The target is a ferredoxin from Actinomycetes.

Target sequence: MNAIEIEVDTDRCVGGGQCVIVAPEIFGQGDDGIVTVLRLPRPDEVAAVREAVVLCPGAVLALHGADEESAPDGG

Starting binder sequence: MSRLIKIIVIGMKNIIKNAKKLIKKAKKGSKAALKLRKDIKKMKKFVKDVEKEYGEEEGENPEAERIVMEPYKRIHAATADNVAAIRAELR

Predicted structure:
Amino acid sequence: MNAIEIEVDTDRCVGGGQCVIVAPEIFGQGDDGIVTVLRLPRPDEVAAVREAVVLCPGAVLALHGADEESAPDGG
Amino acid sequence: MSRLIKIIVIGMKNIIKNAKKLIKKAKKGSKAALKLRKDIKKMKKFVKDVEKEYGEEEGENPEAERIVMEPYKRIHAATADNVAAIRAELR
């Protein structure tokens, strides 16, 4: 079974909302701007989640268990 | 302004808004809140500088994206540290 997981450090979340902009099906924000995970991504949504991780530096977001077939990552 | 830079600017403005809200909740005399006030000044300057330098550019600009990303990462990480410290104080 796929074990795709998203890890969020809500204490460190600054409330920028970039993750919602780039992956609105996956991420939402509460009233205080703290990110929430609405659901886990399908394999074809992984690229959008990776973009969200890049835009949220400082280890606030992490993506685990993504399938490399649909989104090869050399970095 | 390139897409990446637009998203960074929009995000930074949201961070400023939410940081101000958190400072209002912080304990009196909080050192983390004082540091977050300084982060807000840095974030406001960052937004002003980026909009001034790149606000009228159209299309992608990878060099500008690299130049903008470096200070964005630094300010974001410092802000995240101070936000976490305030939340820990409130628990």

All structures and binding effects described here are computed rather than measured, and would need to be confirmed by experiment.

## Trial 1

The binder variant with p.Leu34Arg and p.Thr79Ala is predicted to bind about as tightly as the parent sequence, here the starting design. Position 34, in helix 2, has no stable target contact with either side chain. In helix 3, Thr79 rests against target Val14, which the shorter alanine only grazes, and binder Ile7 also loses contact with target Leu55. The parent sequence is retained.

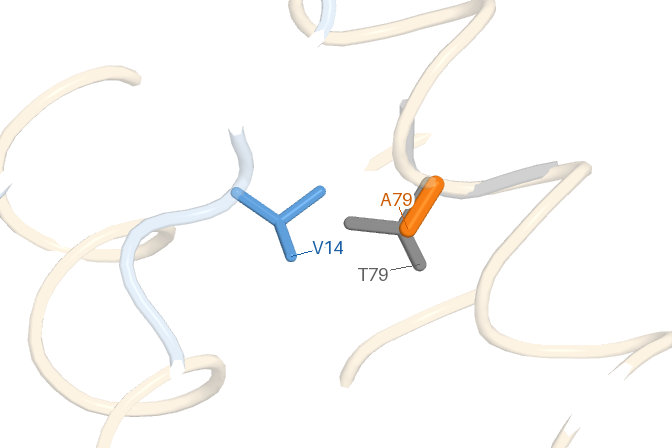
Close-up of p.Thr79Ala with target Val14, showing the old side chain in gray, the new one in orange and the target in blue. These views use one predicted model apiece and draw its polar contacts as dashes; the text goes by what most predictions agree on, which may be fewer bonds.

## Trial 2

Together, p.Lys21Ser and p.Ala84Glu are predicted to disfavor complex formation. Position 21 in helix 1 stays off the interface. Ala84 in helix 3 sits against target Asp11 and Arg12 and shares a backbone hydrogen bond with Asp11. Glutamate trades these contacts for a salt bridge to Arg12, but brings its negative charge close to Asp11. That repulsion, along with a lost hydrogen bond from binder His76 to the target Pro57 backbone, may outweigh the gain. Neither replacement is kept.

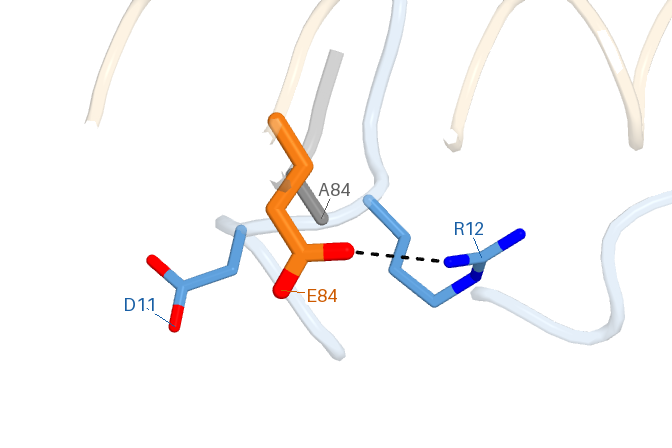
Close-up of p.Ala84Glu with target Asp11 and Arg12.

## Trial 3

The variant carrying p.Ile7His and p.Asn14His is computed to engage the target less strongly than the parent sequence. Both positions lie in helix 1. Ile7 fits against target Gln18, Ile21 and Leu55, whereas the more polar histidine meets target Val22 and Leu55. His14 preserves the packing and hydrogen bond that Asn14 makes with target Gly16. A poorer match to the largely nonpolar patch at position 7 is therefore the likelier cause, and the variant is discarded.

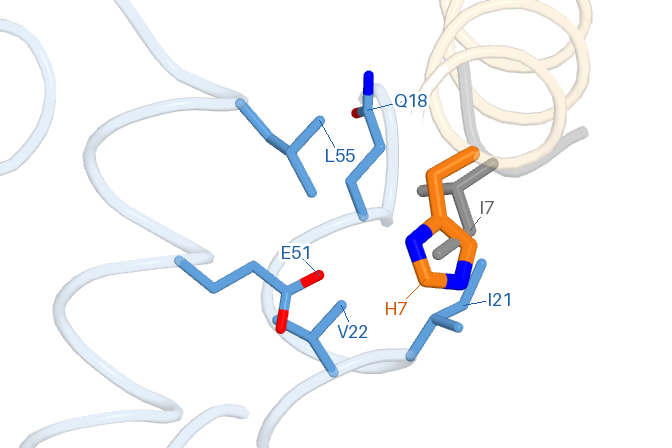
Close-up of p.Ile7His with target Gln18, Ile21, Val22, Glu51 and Leu55.

## Trial 4

The binder receives p.Leu34Arg, p.Lys42Glu and p.Thr79Ala, and the predicted outcome for binding is essentially no change. Ala79 again largely withdraws from target Val14, and neither helix 2 position holds a lasting target contact. Compared with trial 1, the added charge reversal at position 42 appears to matter little. The parent sequence stands.

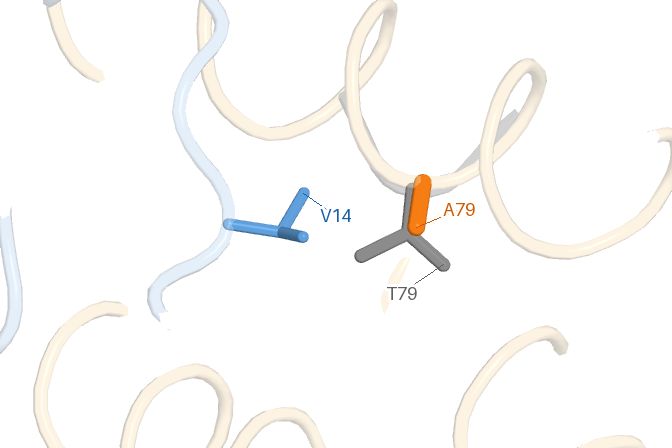
Close-up of p.Thr79Ala with target Val14.

## Trial 5

The binder with p.Arg3Asn and p.Ile15Leu is expected to bind less avidly than the parent sequence. In helix 1, Arg3 forms a salt bridge with target Glu51 that the shorter, neutral asparagine cannot replace. Leu15 covers target Val14 and Gly16 as isoleucine does. The missing salt bridge is a plausible cause, although other contacts also shift, with binder Ile7 leaving target Leu55. Both replacements are dropped.

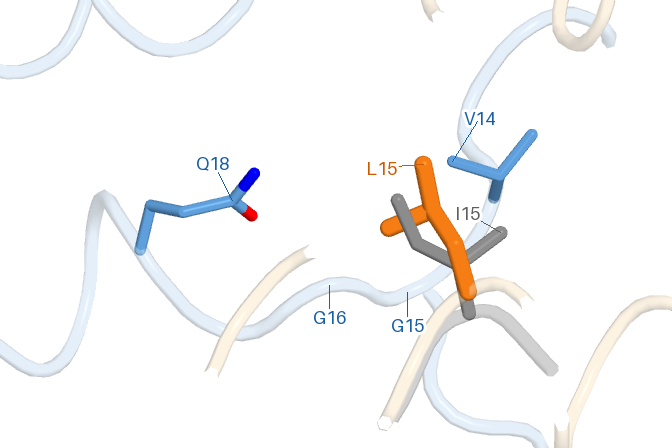
Close-up of p.Ile15Leu with target Val14, Gly15, Gly16 and Gln18.

## Trial 6

Taken as a whole, the variant with p.Lys73Pro and p.Ala80Gln may well bind less tightly than the parent sequence, according to the prediction. Both sites are in helix 3. Pro73 keeps the lysine's contact with target Pro57. Ala80 touches target Arg12, while glutamine also reaches target Val14 and Gly58 and hydrogen-bonds to the Arg12 and Gly58 backbones. However, binder Thr79 and Ala84 lose their packing on the target. Proline may distort the helix, or glutamine may crowd its neighbors. The variant is not retained.

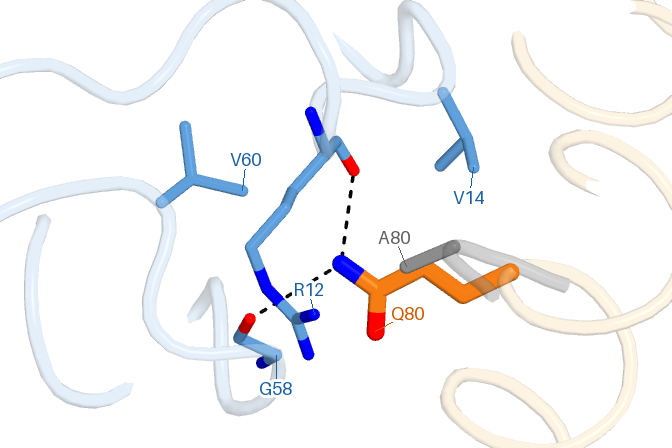
Close-up of p.Ala80Gln with target Arg12, Val14, Gly58 and Val60.

## Trial 7

The combination of p.Ile8Glu, p.Asp81Glu and p.Arg87Glu likely disfavors formation of the modelled complex. In helix 1, Ile8 only skims target Gln18 and Leu55, whereas glutamate hydrogen-bonds to the former and packs against the latter. In helix 3, lengthening Asp81 removes its salt bridge with target Arg12. Arg87 donates hydrogen bonds to the backbones of target Thr10, Asp11 and Cys13 and lies against Asp11 and target Ile34. Glutamate, with the opposite charge and no side-chain donor, keeps none of this. The helix 3 losses probably dominate, and the parent sequence stays.

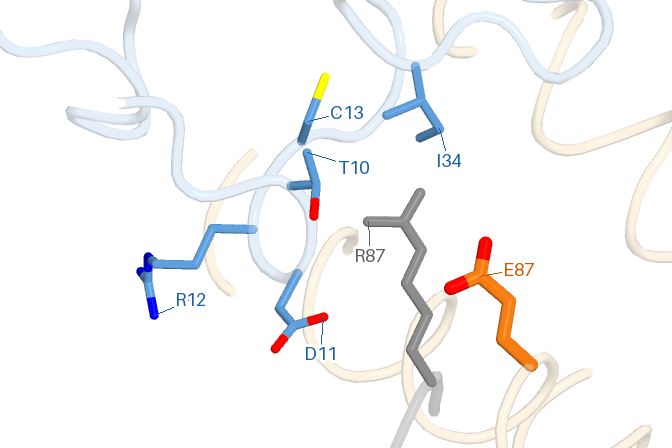
Close-up of p.Arg87Glu with target Thr10, Asp11, Arg12, Cys13 and Ile34.

## Trial 8

With p.Ile8Asn, p.Ala80Val and p.Arg87Val, the binder is predicted to engage the target far less strongly than the parent sequence. No reliable bound arrangement emerges, so the new contacts cannot be described. Valine cannot supply the hydrogen bonds of Arg87, which may contribute, but the effects of the replacements cannot be separated. None is carried forward.

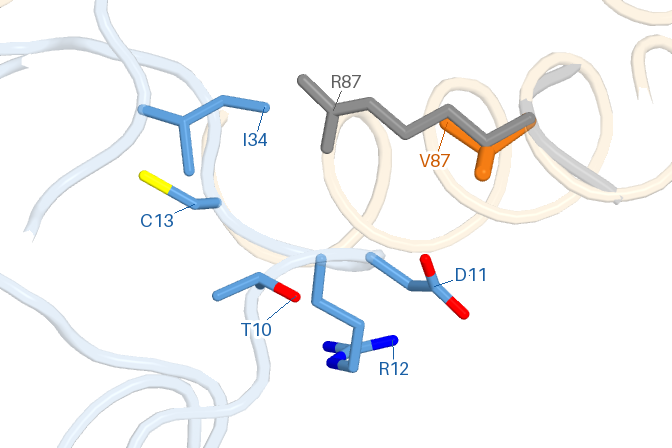
Close-up of p.Arg87Val with target Thr10, Asp11, Arg12, Cys13 and Ile34, the variant laid onto the parent's pose.

## Trial 9

The replacements p.Ala19Ser, p.Val47Ile and p.Ala77Thr are introduced, and the computed outcome for binding is an improvement. Position 19 in helix 1 and position 47 in helix 2 remain without stable target contacts. In helix 3, Ala77 scarcely reaches target Arg12, while the larger threonine settles against target Gly58. A glycine leaves room for close approach, so this packing may help, though the other replacements could act through the binder's fold. This variant becomes the parent sequence.

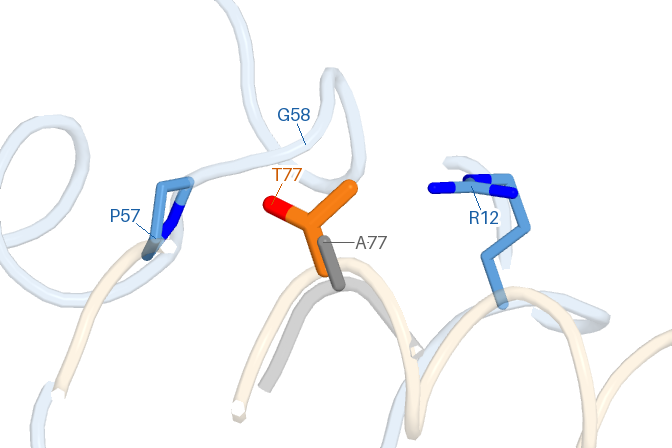
Close-up of p.Ala77Thr with target Arg12, Pro57 and Gly58.

## Trial 10

The binder with p.Arg3Tyr, p.Ile7His and p.His76Val is expected to bind much less avidly than the parent sequence. Tyr3 gives up the salt bridge to target Glu51 and only brushes target Ile21. Ile7 spans target Gln18, Ile21, Val22 and Leu55 in this parent, but histidine keeps only Ile21. In helix 3, His76 lies against target Val14, Cys56 and Pro57 and hydrogen-bonds to the Pro57 backbone, while the smaller, nonpolar valine merely touches Pro57. Simultaneous losses on both helices probably explain the size of the decline. The variant is discarded.

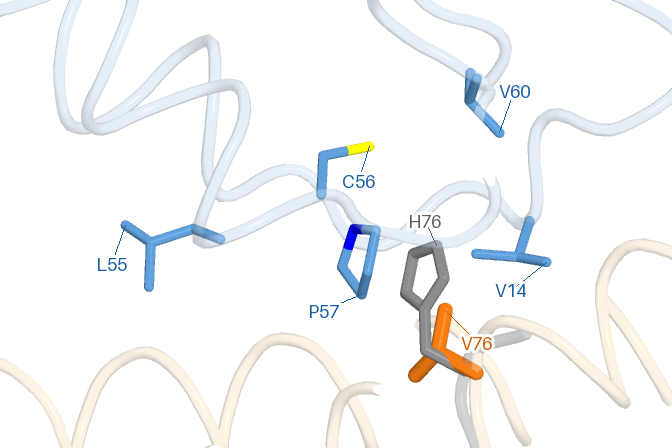
Close-up of p.His76Val with target Val14, Leu55, Cys56, Pro57 and Val60.

## Trial 11

The variant with p.Tyr72Phe and p.Arg91Glu is predicted to bind less tightly than the parent sequence. Tyr72 in helix 3 hydrogen-bonds to target Gln18 and the target Leu55 backbone, and packs against Leu55 and target Pro57. Phenylalanine lacks the hydroxyl and retains only the Leu55 packing. At the binder's C-terminus, Glu91 turns a salt bridge with target Asp11 into a meeting of like charges, and nearby Ala84 also loses hold of Asp11. Either replacement could be responsible, and neither is kept.

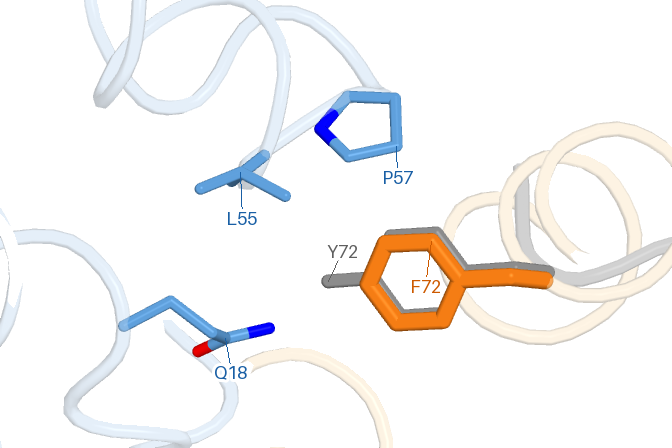
Close-up of p.Tyr72Phe with target Gln18, Leu55 and Pro57.

## Trial 12

Together, p.Ile7Ser and p.Lys73Met are predicted to strongly disfavor complex formation. Met73 maintains the contact with target Pro57. Small, polar Ser7 only grazes target Gln18 and Leu55, leaving the patch that isoleucine covers largely unfilled. As with the histidine variants, this suggests that position 7 needs aliphatic bulk. The parent sequence is unchanged.

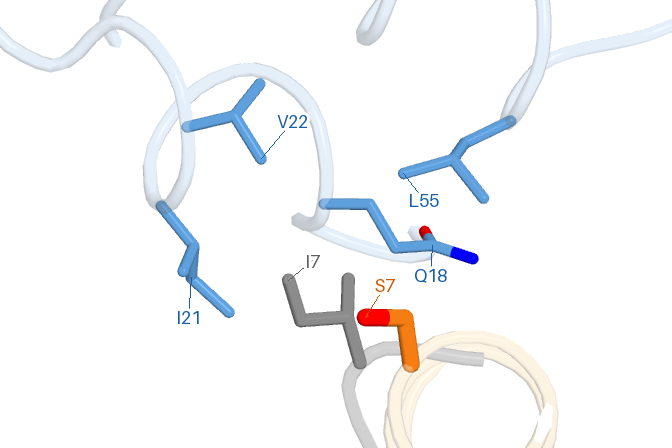
Close-up of p.Ile7Ser with target Gln18, Ile21, Val22 and Leu55.

## Trial 13

The variant carrying p.Lys73Glu and p.Ala84Gly is computed to engage the target more strongly than the parent sequence. Glu73 rests on target Pro57 just as lysine does. Gly84 gives up the alanine's backbone hydrogen bond to target Asp11 and most of its contact with Asp11 and target Arg12. The contacts do not explain the gain, which cannot be assigned to either replacement. Both enter the parent sequence.

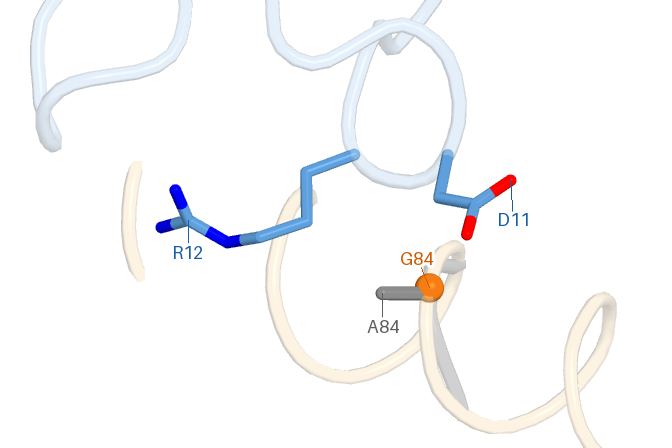
Close-up of p.Ala84Gly with target Asp11 and Arg12.

## Trial 14

The binder receives p.Lys28Arg and p.Thr79Ala, and the predicted result for binding is an improvement. Position 28 lies in a loop and has no stable target contact before or after, while Ala79 again pulls back from target Val14. No new contact accounts for the result. Alanine favors helices more than threonine does, but it accompanies no gain in trials 1 and 4, so any benefit would depend on the surrounding sequence. The pair is carried forward.

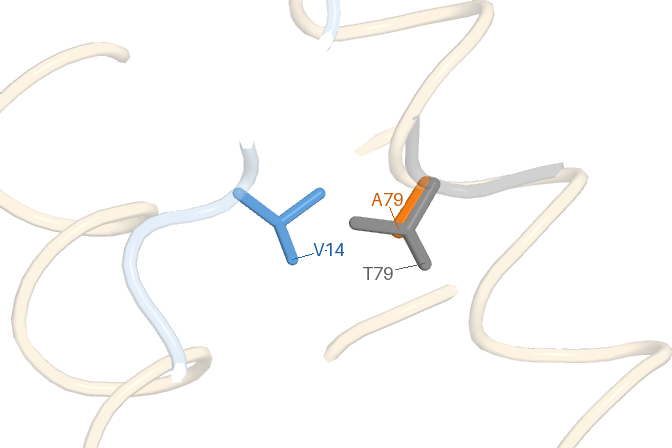
Close-up of p.Thr79Ala with target Val14.

## Trial 15

The binder with p.Leu34Arg and p.Lys38Asn is expected to bind about as avidly as the parent sequence. Both positions are in helix 2, and neither the old nor the new side chains engage the target, which is consistent with the earlier tolerance at position 34. The replacements are not adopted.

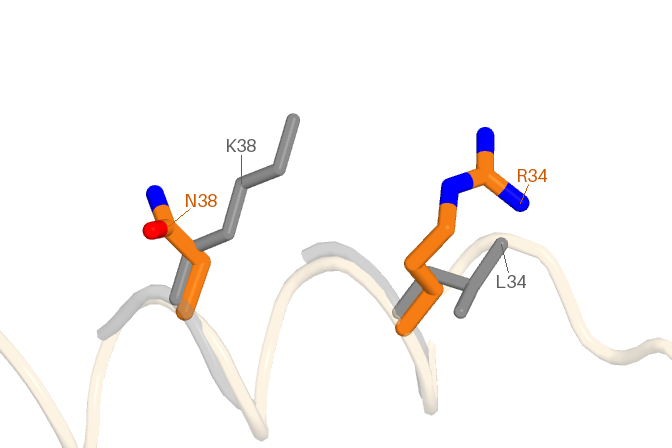
Close-up of p.Leu34Arg and p.Lys38Asn, with no target residue near enough to be drawn.

## Trial 16

Taken as a whole, the variant with p.Tyr72Phe and p.Ala80Ser is predicted to bind less tightly than the parent sequence. Phe72 keeps the packing on target Leu55 and Pro57 but loses the hydrogen bonds to target Gln18 and Leu55. Ser80 stays against target Arg12 and adds a hydrogen bond to its backbone, while binder Ile7 slips off Leu55. The decline in both Phe72 variants points to the tyrosine hydroxyl, although neither isolates it. The parent sequence is retained.

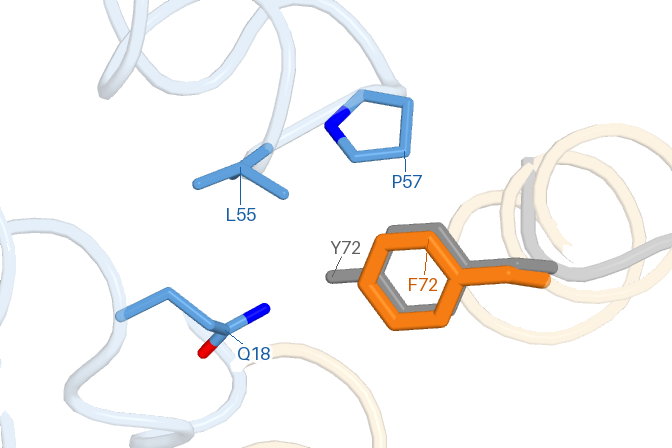
Close-up of p.Tyr72Phe with target Gln18, Leu55 and Pro57.

## Trial 17

Together, p.Gly84His and p.Arg87Lys are predicted to strongly disfavor complex formation. His84 restores the backbone hydrogen bond to target Asp11 and the packing on Asp11 and target Arg12. Lys87 keeps the positive charge, the Asp11 packing and the hydrogen bond to target Thr10, but loses the bonds to Asp11 and target Cys13 and the contact with target Ile34. Its single amino group probably cannot substitute for the broad guanidinium of arginine, and bulk at position 84 may add to the cost. Neither replacement is kept.

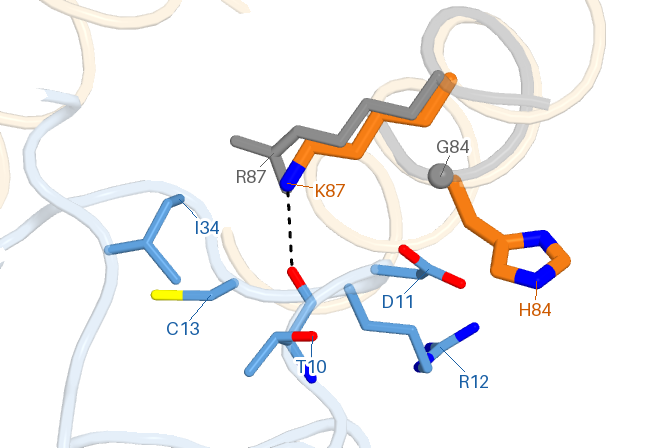
Close-up of p.Arg87Lys and p.Gly84His with target Thr10, Asp11, Arg12, Cys13 and Ile34.

## Final design and target preferences

The best design is the one from trial 14, which carries p.Ala19Ser, p.Lys28Arg, p.Val47Ile, p.Lys73Glu, p.Ala77Thr, p.Thr79Ala and p.Ala84Gly. Its interface is modelled with confidence, and it is predicted to bind far better than the starting design.

Final binder sequence: MSRLIKIIVIGMKNIIKNSKKLIKKAKRGSKAALKLRKDIKKMKKFIKDVEKEYGEEEGENPEAERIVMEPYERIHTAAADNVGAIRAELR

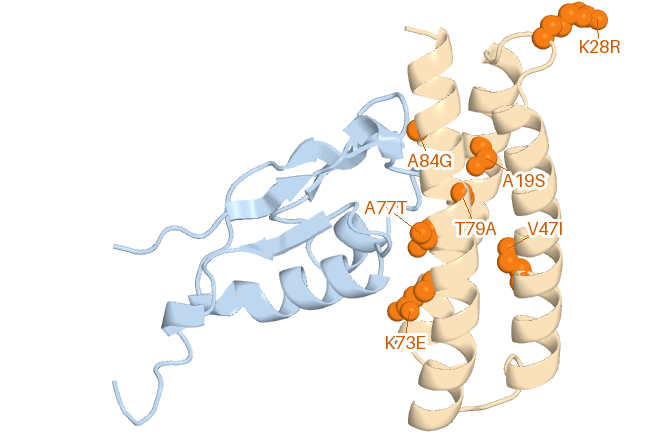
The final complex, with the target in pale blue, the binder in pale orange and side chains that differ from the start as orange spheres.

Because the replacements come in groups, preferences at single positions remain inferences. The predictions favor an interface carried by binder helices 1 and 3. On helix 1, they favor isoleucine at position 7, covering target Gln18, Ile21, Val22 and Leu55. On helix 3, they favor the hydroxyl-bearing ring of Tyr72 at target Gln18 and Leu55, and His76 for packing and hydrogen bonding at target Pro57. Position 87 calls for arginine, whose donors meet the backbones of target Thr10, Asp11 and Cys13. The favored designs also keep salt bridges from binder Arg3, Asp81 and Arg91 to target Glu51, Arg12 and Asp11, respectively.

Around these anchors, the predictions favor compact side chains: threonine at 77 against target Gly58, alanine at 80, and glycine or alanine at 84. The tested helix 2 positions appear tolerant. They argue against polar residues at 7, proline at 73, larger residues at 80 or 84, negative charge near target Asp11, and even conservative replacements of Tyr72 or Arg87.